# Editing a minibinder against GldH

The binder covers a mostly β-strand surface of the gliding motility lipoprotein GldH from Rikenellaceae, where small nonpolar side chains lie among arginines and glutamates. Every complex here is modelled, so structures and binding outcomes alike are predictions, not measurements.

Target: MALCCMLLSAGCSGRPESRAVAVNPCGWKSVEEREVSFVNSDTVSLRELSVFAVTGGRCSAGCDSLPLEITVHTPDSLLFIERVVLPFGTDAAEGTVRQRTFRSHGVLRREGTYRFAVSHTSGTPVRGLRAVGIEITETEHGKR

Starting binder, 77 residues: MKYKKLKVSYEDFNKEIAIKYLRENGIKDIDEEDFSIDKALEDGNPIFTLNFRAEGKYYSAFINEGEIIAILARPAN

The predicted pose of the binder on its target:
């Protein structure tokens, strides 16, 4: 299997950290929240937060986009809901990554565990995805 | 090329095993000093996350129940 080649998504990218969980490629139901967690120890750096999905080689039929809802639970018990639509291409070879930033230039102000719960709002089970996840990238502080 | 199954227990999985496994699956020039693993259980099922630098790229590899479910690669500075 060829590596999933994801070209540079931002001109100011630092070191990324990504986490993913599996979804049922035969039907990811809208009630099936998938959760990843990041332990944060840096409360000052600007971060870019993105969501991604990985194809399983079976879905592209009849779906132009994937509406996602990301629920962020902070270490100090705050809750934020972000909504984003992934481009859900018609030519998805197995292992293709679809990714979109839902927060630019954010600071994770607390130390501790941030939990990201991801669900879709399509109304019917989504087929052809085998994983969803979150990527956090440190961005430069505008100094190059 | 197919990814080989990882046949190691949750308890036994470590960095050295992860690096060997990635090499067996064709990842070259892995930077052992820029390599992290995370292990978690989701509903009793092992999930391993590998974030590392190799071949001038940042990689993230996700292994669910012994199978690679995704590999992300991005340019490194």
């Amino acid at each position: 299997m060829a590596l999933c080649c994801m070209l540079l998504s931002a001109g100011c990218s630092g070191r990324p950290e990504s986490r993913a969980v599996a979804v049922n490629p035969c039907g990811w139901k809208s009630v099936e929240e998938r959760e990843v967690s990041f332990v944060n120890s840096d409360t000052v750096s600007l971060r870019e937060l993105s969501v991604f999905a990985v194809t399983g080689g079976r879905c592209s039929a009849g779906c132009d986009s994937l509406p996602l809802e990301i629920t962020v639970h902070t270490p100090d018990s705050l809750l934020f809901i972000e909504r984003v639509v992934l481009p859900f291409g018609t030519d998805a070879a197995e292992g293709t990554v679809r990714q979109r930033t839902f927060r630019s230039h954010g600071v994770l102000r607390r130390e501790g565990t941030y939990r990201f719960a991801v669900s879709h709002t399509s109304g019917t089970p989504v087929r052809g995805l085998r994983a969803v996840g979150i990527e956090i990238t440190e961005t430069e502080h505008g100094k190059r | 090329m197919k990814y080989k199954k990882l046949k190691v227990s949750y308890e036994d999985f470590n960095k050295e095993i992860a690096i060997k496994y990635l090499r067996e699956n064709g990842i070259k020039d892995i930077d052992e000093e820029d390599f992290s693993i995370d292990k978690a259980l989701e509903d009793g099922n092992p999930i391993f996350t590998l974030n590392f630098r190799a071949e001038g790229k940042y990689y993230s590899a996700f292994i669910n129940e012994g199978e690679i479910i995704a590999i992300l690669a991005r340019p490194a500075n």

At the start, binder D34, D38, E42 and R74 form salt bridges with target R15, R19, R34 and E135, respectively. Binder Y58, F62, I69, A70 and L72 supply much of the packing. Edits always refer to the binder, and each variant is compared with the working design, the best so far.

## 1. S60D/I71R

S60D/I71R lowers predicted affinity. S60, in the binder's third strand, only grazes target S18, and I71, in the fourth, has no steady partner. The variant has no reliable pose, and these sparse contacts do not explain the loss.

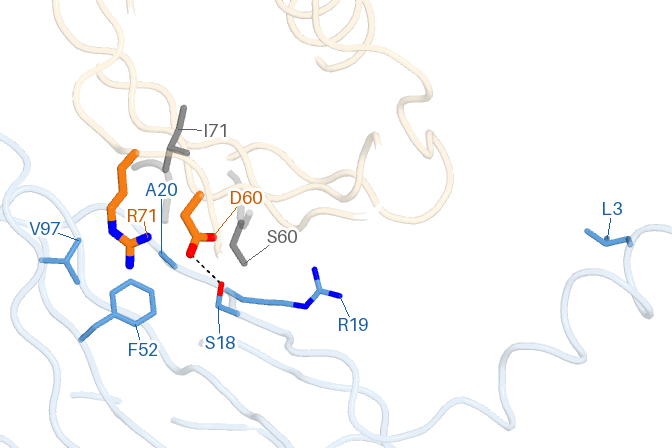
S60D/I71R near target S18, R19 and F52, with old side chains gray, new ones orange and target residues blue. Throughout, dashed lines are the polar contacts of just the one model drawn; some don't hold up in repeat predictions, and the text doesn't count them.

## 2. F52I/I69V

Predicted affinity falls with F52I/I69V. Binder F52 hardly reaches target R15, while I69 packs against target V21 and A22 and hydrogen-bonds to R130 through its backbone. Smaller side chains may weaken packing, but the modelled placement is too uncertain to tell.

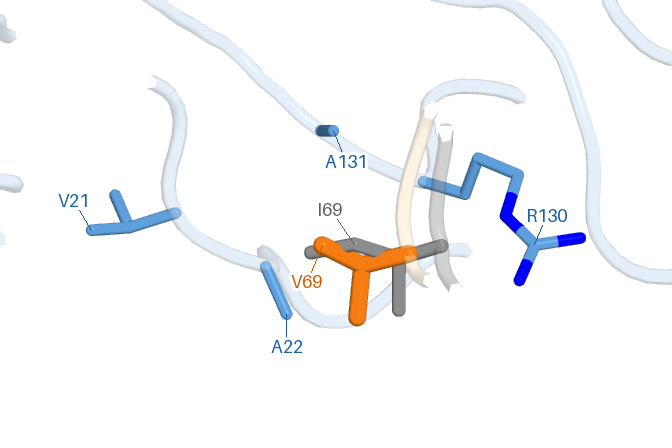
I69V beside target V21, A22 and R130.

## 3. I27L/E42I

With I27L/E42I, predicted affinity is much higher. Loop position 27 makes no steady target contact either way. In the first strand, position 42 trades its salt bridge with target R34 for packing against V21, A22 and R34. Isoleucine plausibly suits this nonpolar patch better than a carboxylate, though neither edit is tested alone.

The pose shifts: binder A40, N45 and I47 gain contacts along target A20 to A22, while binder F62, I69 and L72 each lose one. This becomes the working design.

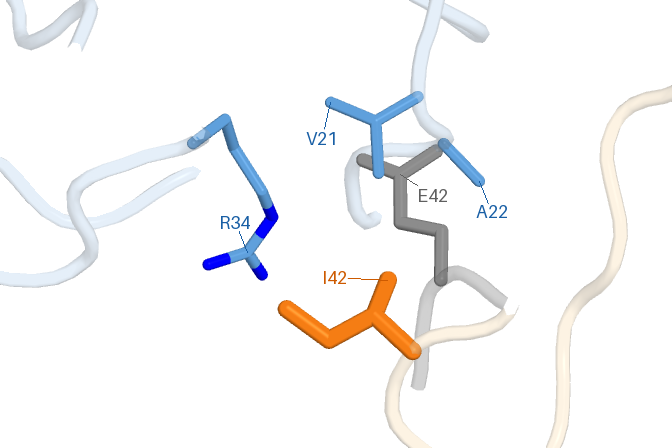
E42I with target V21, A22 and R34, the old binder laid onto the new pose.

## 4. L72I/R74E

L72I/R74E gives much lower predicted affinity. In the fourth strand, L72 packs on target V97, and R74 hydrogen-bonds to Q99 and pairs with E135. No dependable pose emerges, but a glutamate facing E135 would be expected to replace attraction with repulsion.

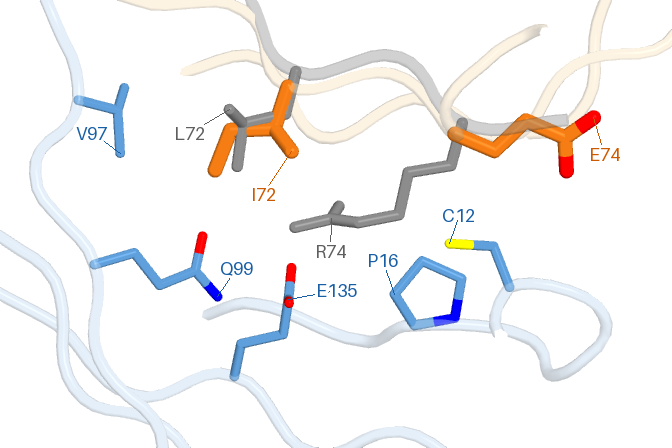
L72I/R74E laid onto the earlier pose, near target V97, Q99 and E135.

## 5. N51Y/I69E

Predicted affinity drops sharply for N51Y/I69E, which finds no convincing pose. Binder N51, in the second strand, hydrogen-bonds with target R15, E17 and S18, while I69 now rests on V54 and R130. Tyrosine may crowd the polar site, and glutamate may suit the nonpolar contact poorly.

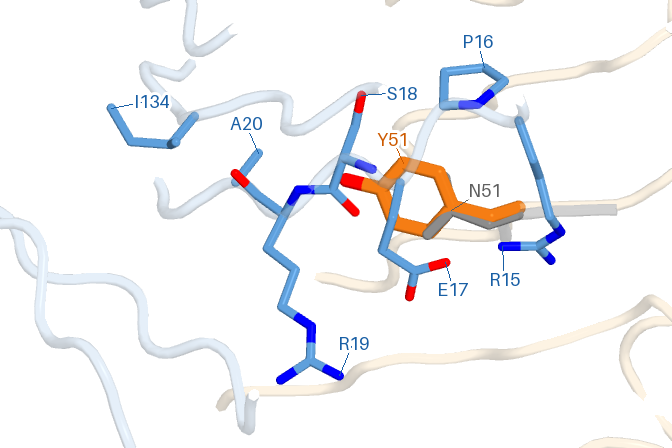
N51Y laid onto the earlier pose, along target R15 to A20.

## 6. D34E/N51H

D34E/N51H also leaves predicted affinity far lower, with no trustworthy pose. Glutamate keeps the charge that pairs loop position 34 with target R15, but lengthens its reach. Histidine may fail to reproduce the hydrogen bonds that N51 makes with target E17 and S18.

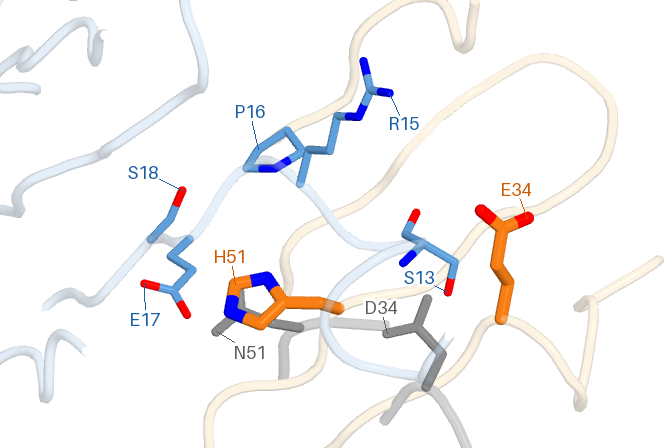
D34E/N51H beside target R15, E17 and S18.

## 7. D38E/S60Q

A large loss of predicted affinity follows D38E/S60Q. Binder D38, in the first strand, packs and pairs with target R19, and S60 brushes S18. Both edits lengthen a short side chain, which could disturb a close fit, though the pose is too uncertain to confirm it.

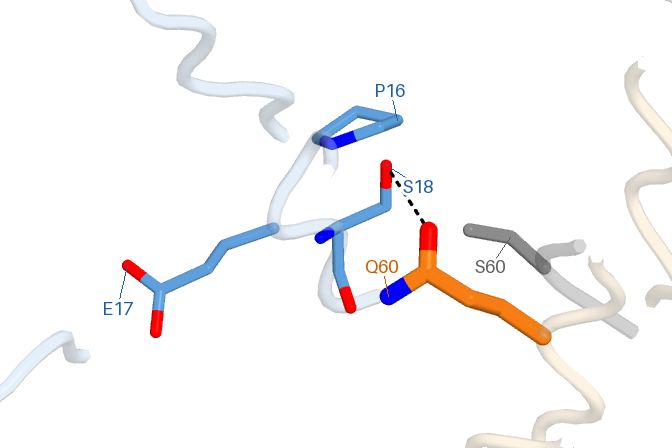
S60Q near target P16, E17 and S18.

## 8. E65A/R74N

For E65A/R74N, predicted affinity is much lower and the placement unreliable. The edits remove the charges behind two salt bridges, from binder loop residue E65 to target R130 and from binder R74 to target E135. Either loss could be responsible.

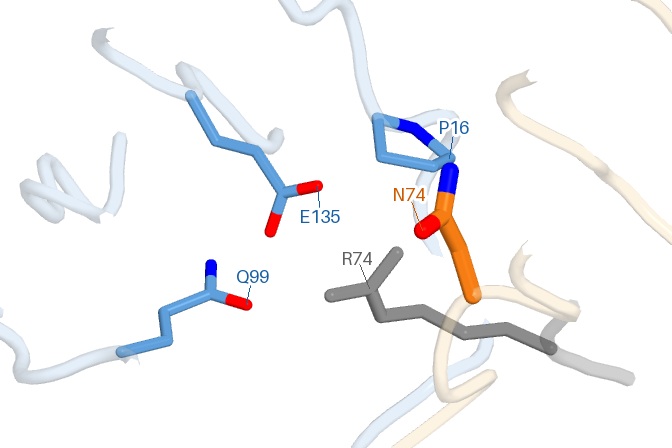
R74N laid onto the earlier pose, near target P16, Q99 and E135.

## 9. D43E/E65D

D43E/E65D reduces predicted affinity greatly. Both loop residues stay acidic, yet D43's faint contact with target R34 and E65's salt bridge to R130 disappear. Aspartate may be too short at 65. Binder T49 gains a contact, but some packing on target V21 and A22 is lost.

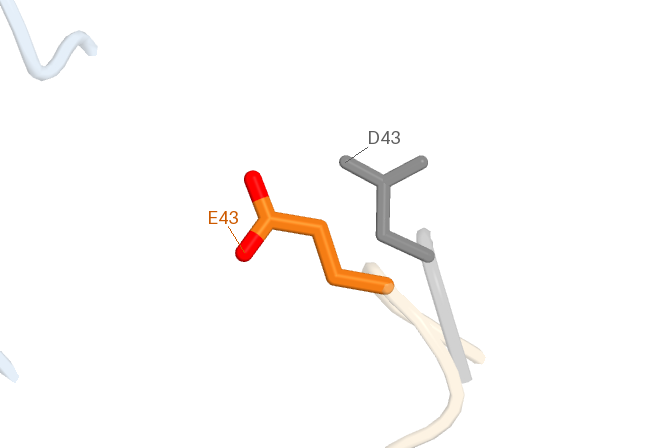
D43E, the old binder laid onto the new pose, with no target residue close enough to draw.

## 10. I47L/E67Q

Predicted affinity rises with I47L/E67Q. In the second strand, leucine covers the same target A20, V21 and A22 as isoleucine, and position 67 has no steady partner before or after. Binder D43 gains a salt bridge to target R34 and T49 packs on R19, while D34 and I42 lose some packing. A subtle reseating may explain the gain, but neither edit can be singled out. Both enter the working design.

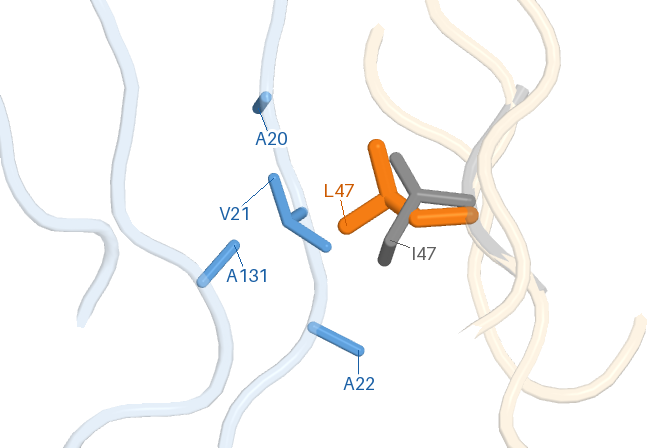
I47L against target A20, V21 and A22.

## 11. D38K/D43E

D38K/D43E brings predicted affinity down. Binder K38 still packs on target R19, but positive now faces positive. Binder E43 gives up the salt bridge to target R34 and lies near the acidic E32. Two attractions thus become likely repulsions.

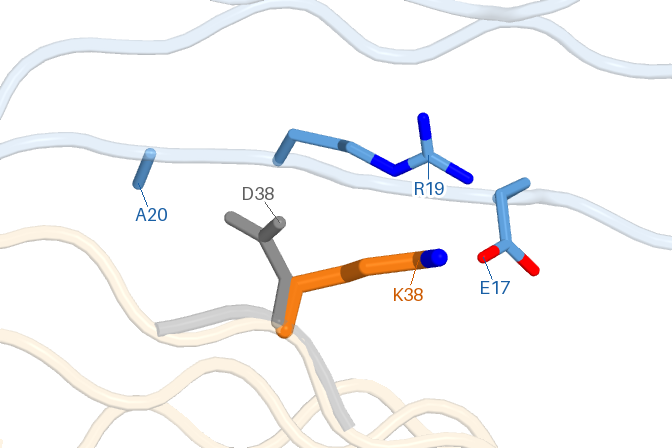
D38K near target E17, R19 and A20.

## 12. N51D/R74Y

Predicted affinity is far lower with N51D/R74Y. Binder D51 retains asparagine's contacts, adding a salt bridge to target R19 and a backbone hydrogen bond to R15. Y74 still packs on target P16 but offers E135 a hydrogen bond in place of a charge pair. The binder's D43 bridge to target R34 also goes. The new contacts apparently cannot compensate.

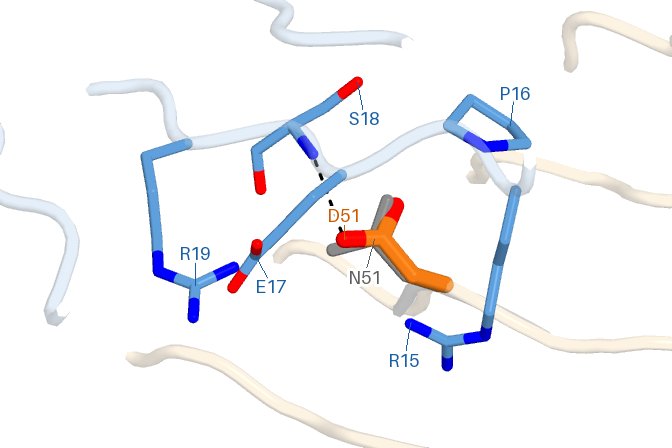
N51D among target R15, E17, S18 and R19.

## 13. L47V/L72V

L47V/L72V cuts predicted affinity steeply, leaving no credible pose. Binder L47 covers target A20 to A22, and L72 covers V97. Valine is one carbon shorter and may leave gaps at both sites.

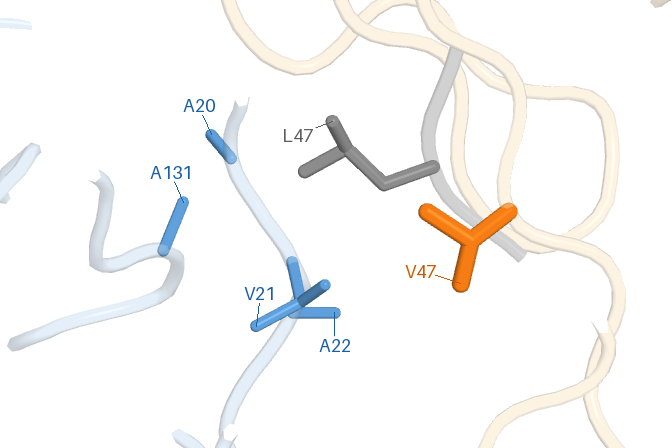
L47V beside target A20, V21 and A22.

## 14. I42L/Y58V

The I42L/Y58V variant has lower predicted affinity. Binder L42 keeps target R34 and adds V21. In the third strand, V58 holds target R15 and P16 but loses G14. Removing the broad aromatic ring may be the cost, even though binder D34 and R53 gain packing on target R15.

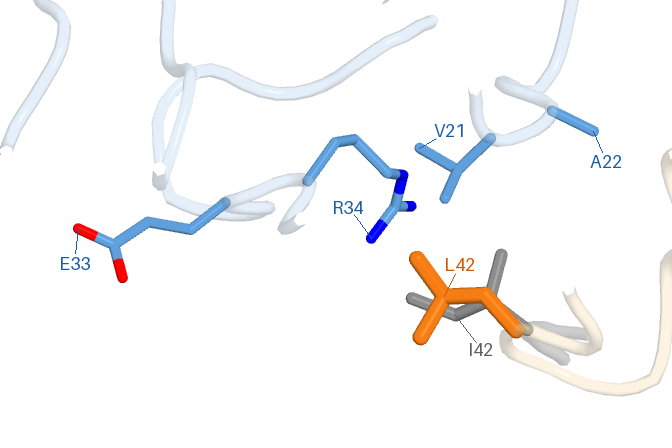
I42L near target V21, A22 and R34.

## 15. L47Y/N77Q

With L47Y/N77Q, predicted affinity falls a long way and the pose is unresolved. The binder's terminal N77 has no steady target contact, so suspicion falls on position 47, where tyrosine may be too bulky for target A20 to A22.

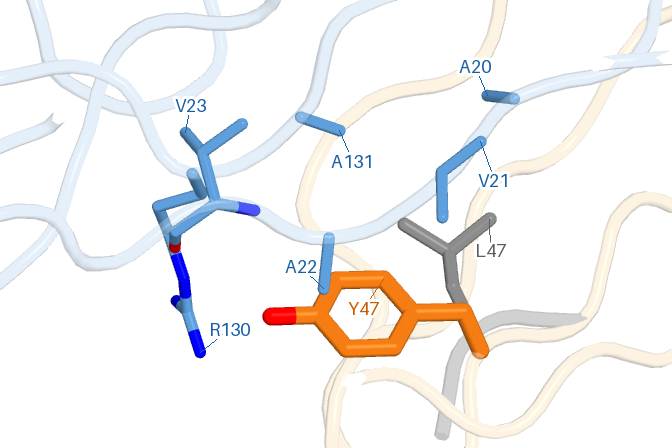
L47Y laid onto the earlier pose, beside target A20 to V23.

## 16. I42R/E65G

I42R/E65G results in much lower predicted affinity. Binder R42 leaves target R34, perhaps repelled by it, to pack on V21 and hydrogen-bond to the E35 backbone. Glycine at 65 forfeits the salt bridge to target R130. Despite some new contacts elsewhere, binder A40, D43 and N45 also lose partners.

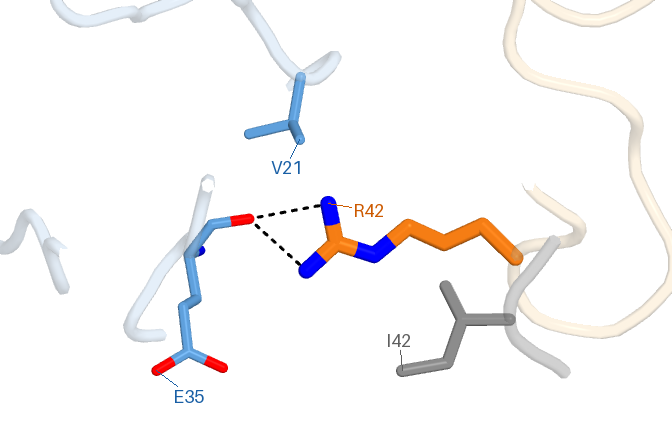
I42R with target V21 and E35, the old binder laid onto the new pose.

## 17. N51D/E65D

Predicted affinity is far lower for N51D/E65D. This time binder D51 only skims the target, losing the hydrogen bond to the S18 backbone, so its earlier bridge to R19 looks undependable. D65 again misses target R130, and binder D43 loses R34.

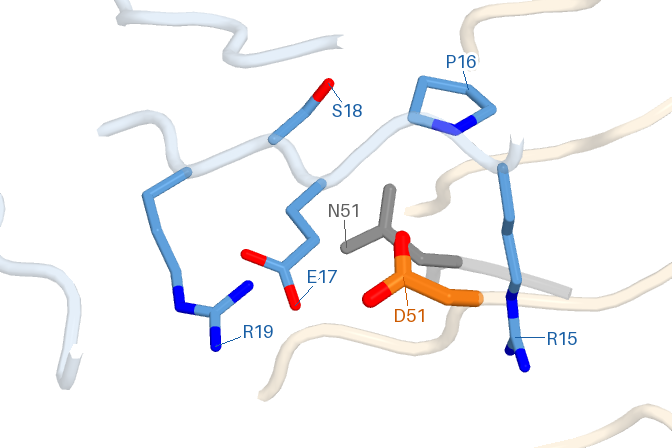
N51D alongside target R15 to R19.

## 18. R74G/N77Y

R74G/N77Y sends predicted affinity far down. Glycine loses target P16 and E135, and the pose shifts. The formerly free position 77 now packs on a different target patch, including L49, F80 and L108, and hydrogen-bonds to E82. Binder T49 and N51 lose packing on target S18. The new patch seems a poor substitute for the old contacts.

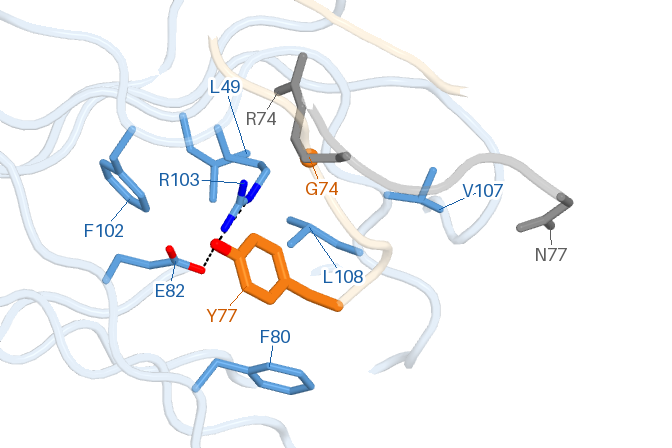
R74G/N77Y with target L49, F80, E82 and R103, the old binder laid onto the new pose.

## 19. D34N/L47V

Under D34N/L47V, predicted affinity is much lower. Binder N34 reduces the salt bridge with target R15 to a hydrogen bond, and V47 keeps only a faint touch on A20, again suggesting valine is too short. The pose shifts, with binder F62 and I69 gaining packing while A40, I42 and D43 lose contacts.

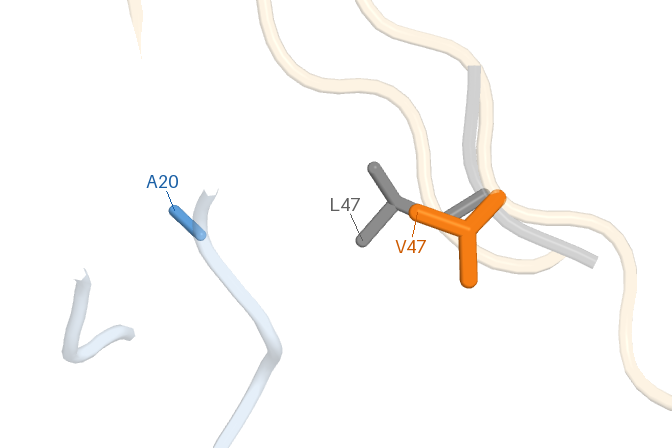
L47V near target A20, the old binder laid onto the new pose.

## The resulting design

Variant 10 is the best overall, carrying I27L/E42I/I47L/E67Q. Its predicted affinity is much higher than the starting binder's, and its interface is modelled with confidence.

Final binder: MKYKKLKVSYEDFNKEIAIKYLRENGLKDIDEEDFSIDKALIDGNPLFTLNFRAEGKYYSAFINEGQIIAILARPAN

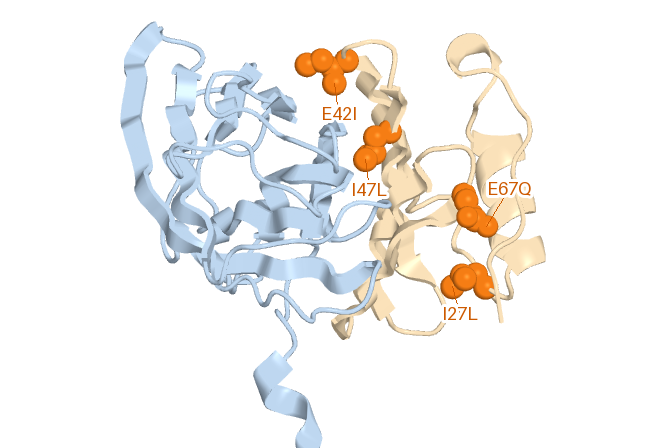
The whole final complex, target pale blue and binder pale orange, with side chains that differ from the start as orange spheres.

## What this target wants

Because edits came in pairs, individual preferences are inferences. The predictions favor medium-sized aliphatic side chains around target A20 to A22 and R34: leucine at binder position 47 and isoleucine at 42. Binder Y58 packs on target G14 to P16, F62 on S18, A20 and F52, I69 on V54 and R130, and L72 on V97.

Around this packing, they favor opposite charges of suitable length: binder D34, D38, D43 and E65 for target R15, R19, R34 and R130, and binder R74 for target E135. Small, neutral polar residues, N51 and S60, suit the target's S18 region.

The modelled results argue against like charges facing each other, valine or tyrosine at 47, and replacing N51, E65 or R74. Even swaps between aspartate and glutamate appear only in variants with lower predicted affinity, and added contacts do not by themselves mean a better design.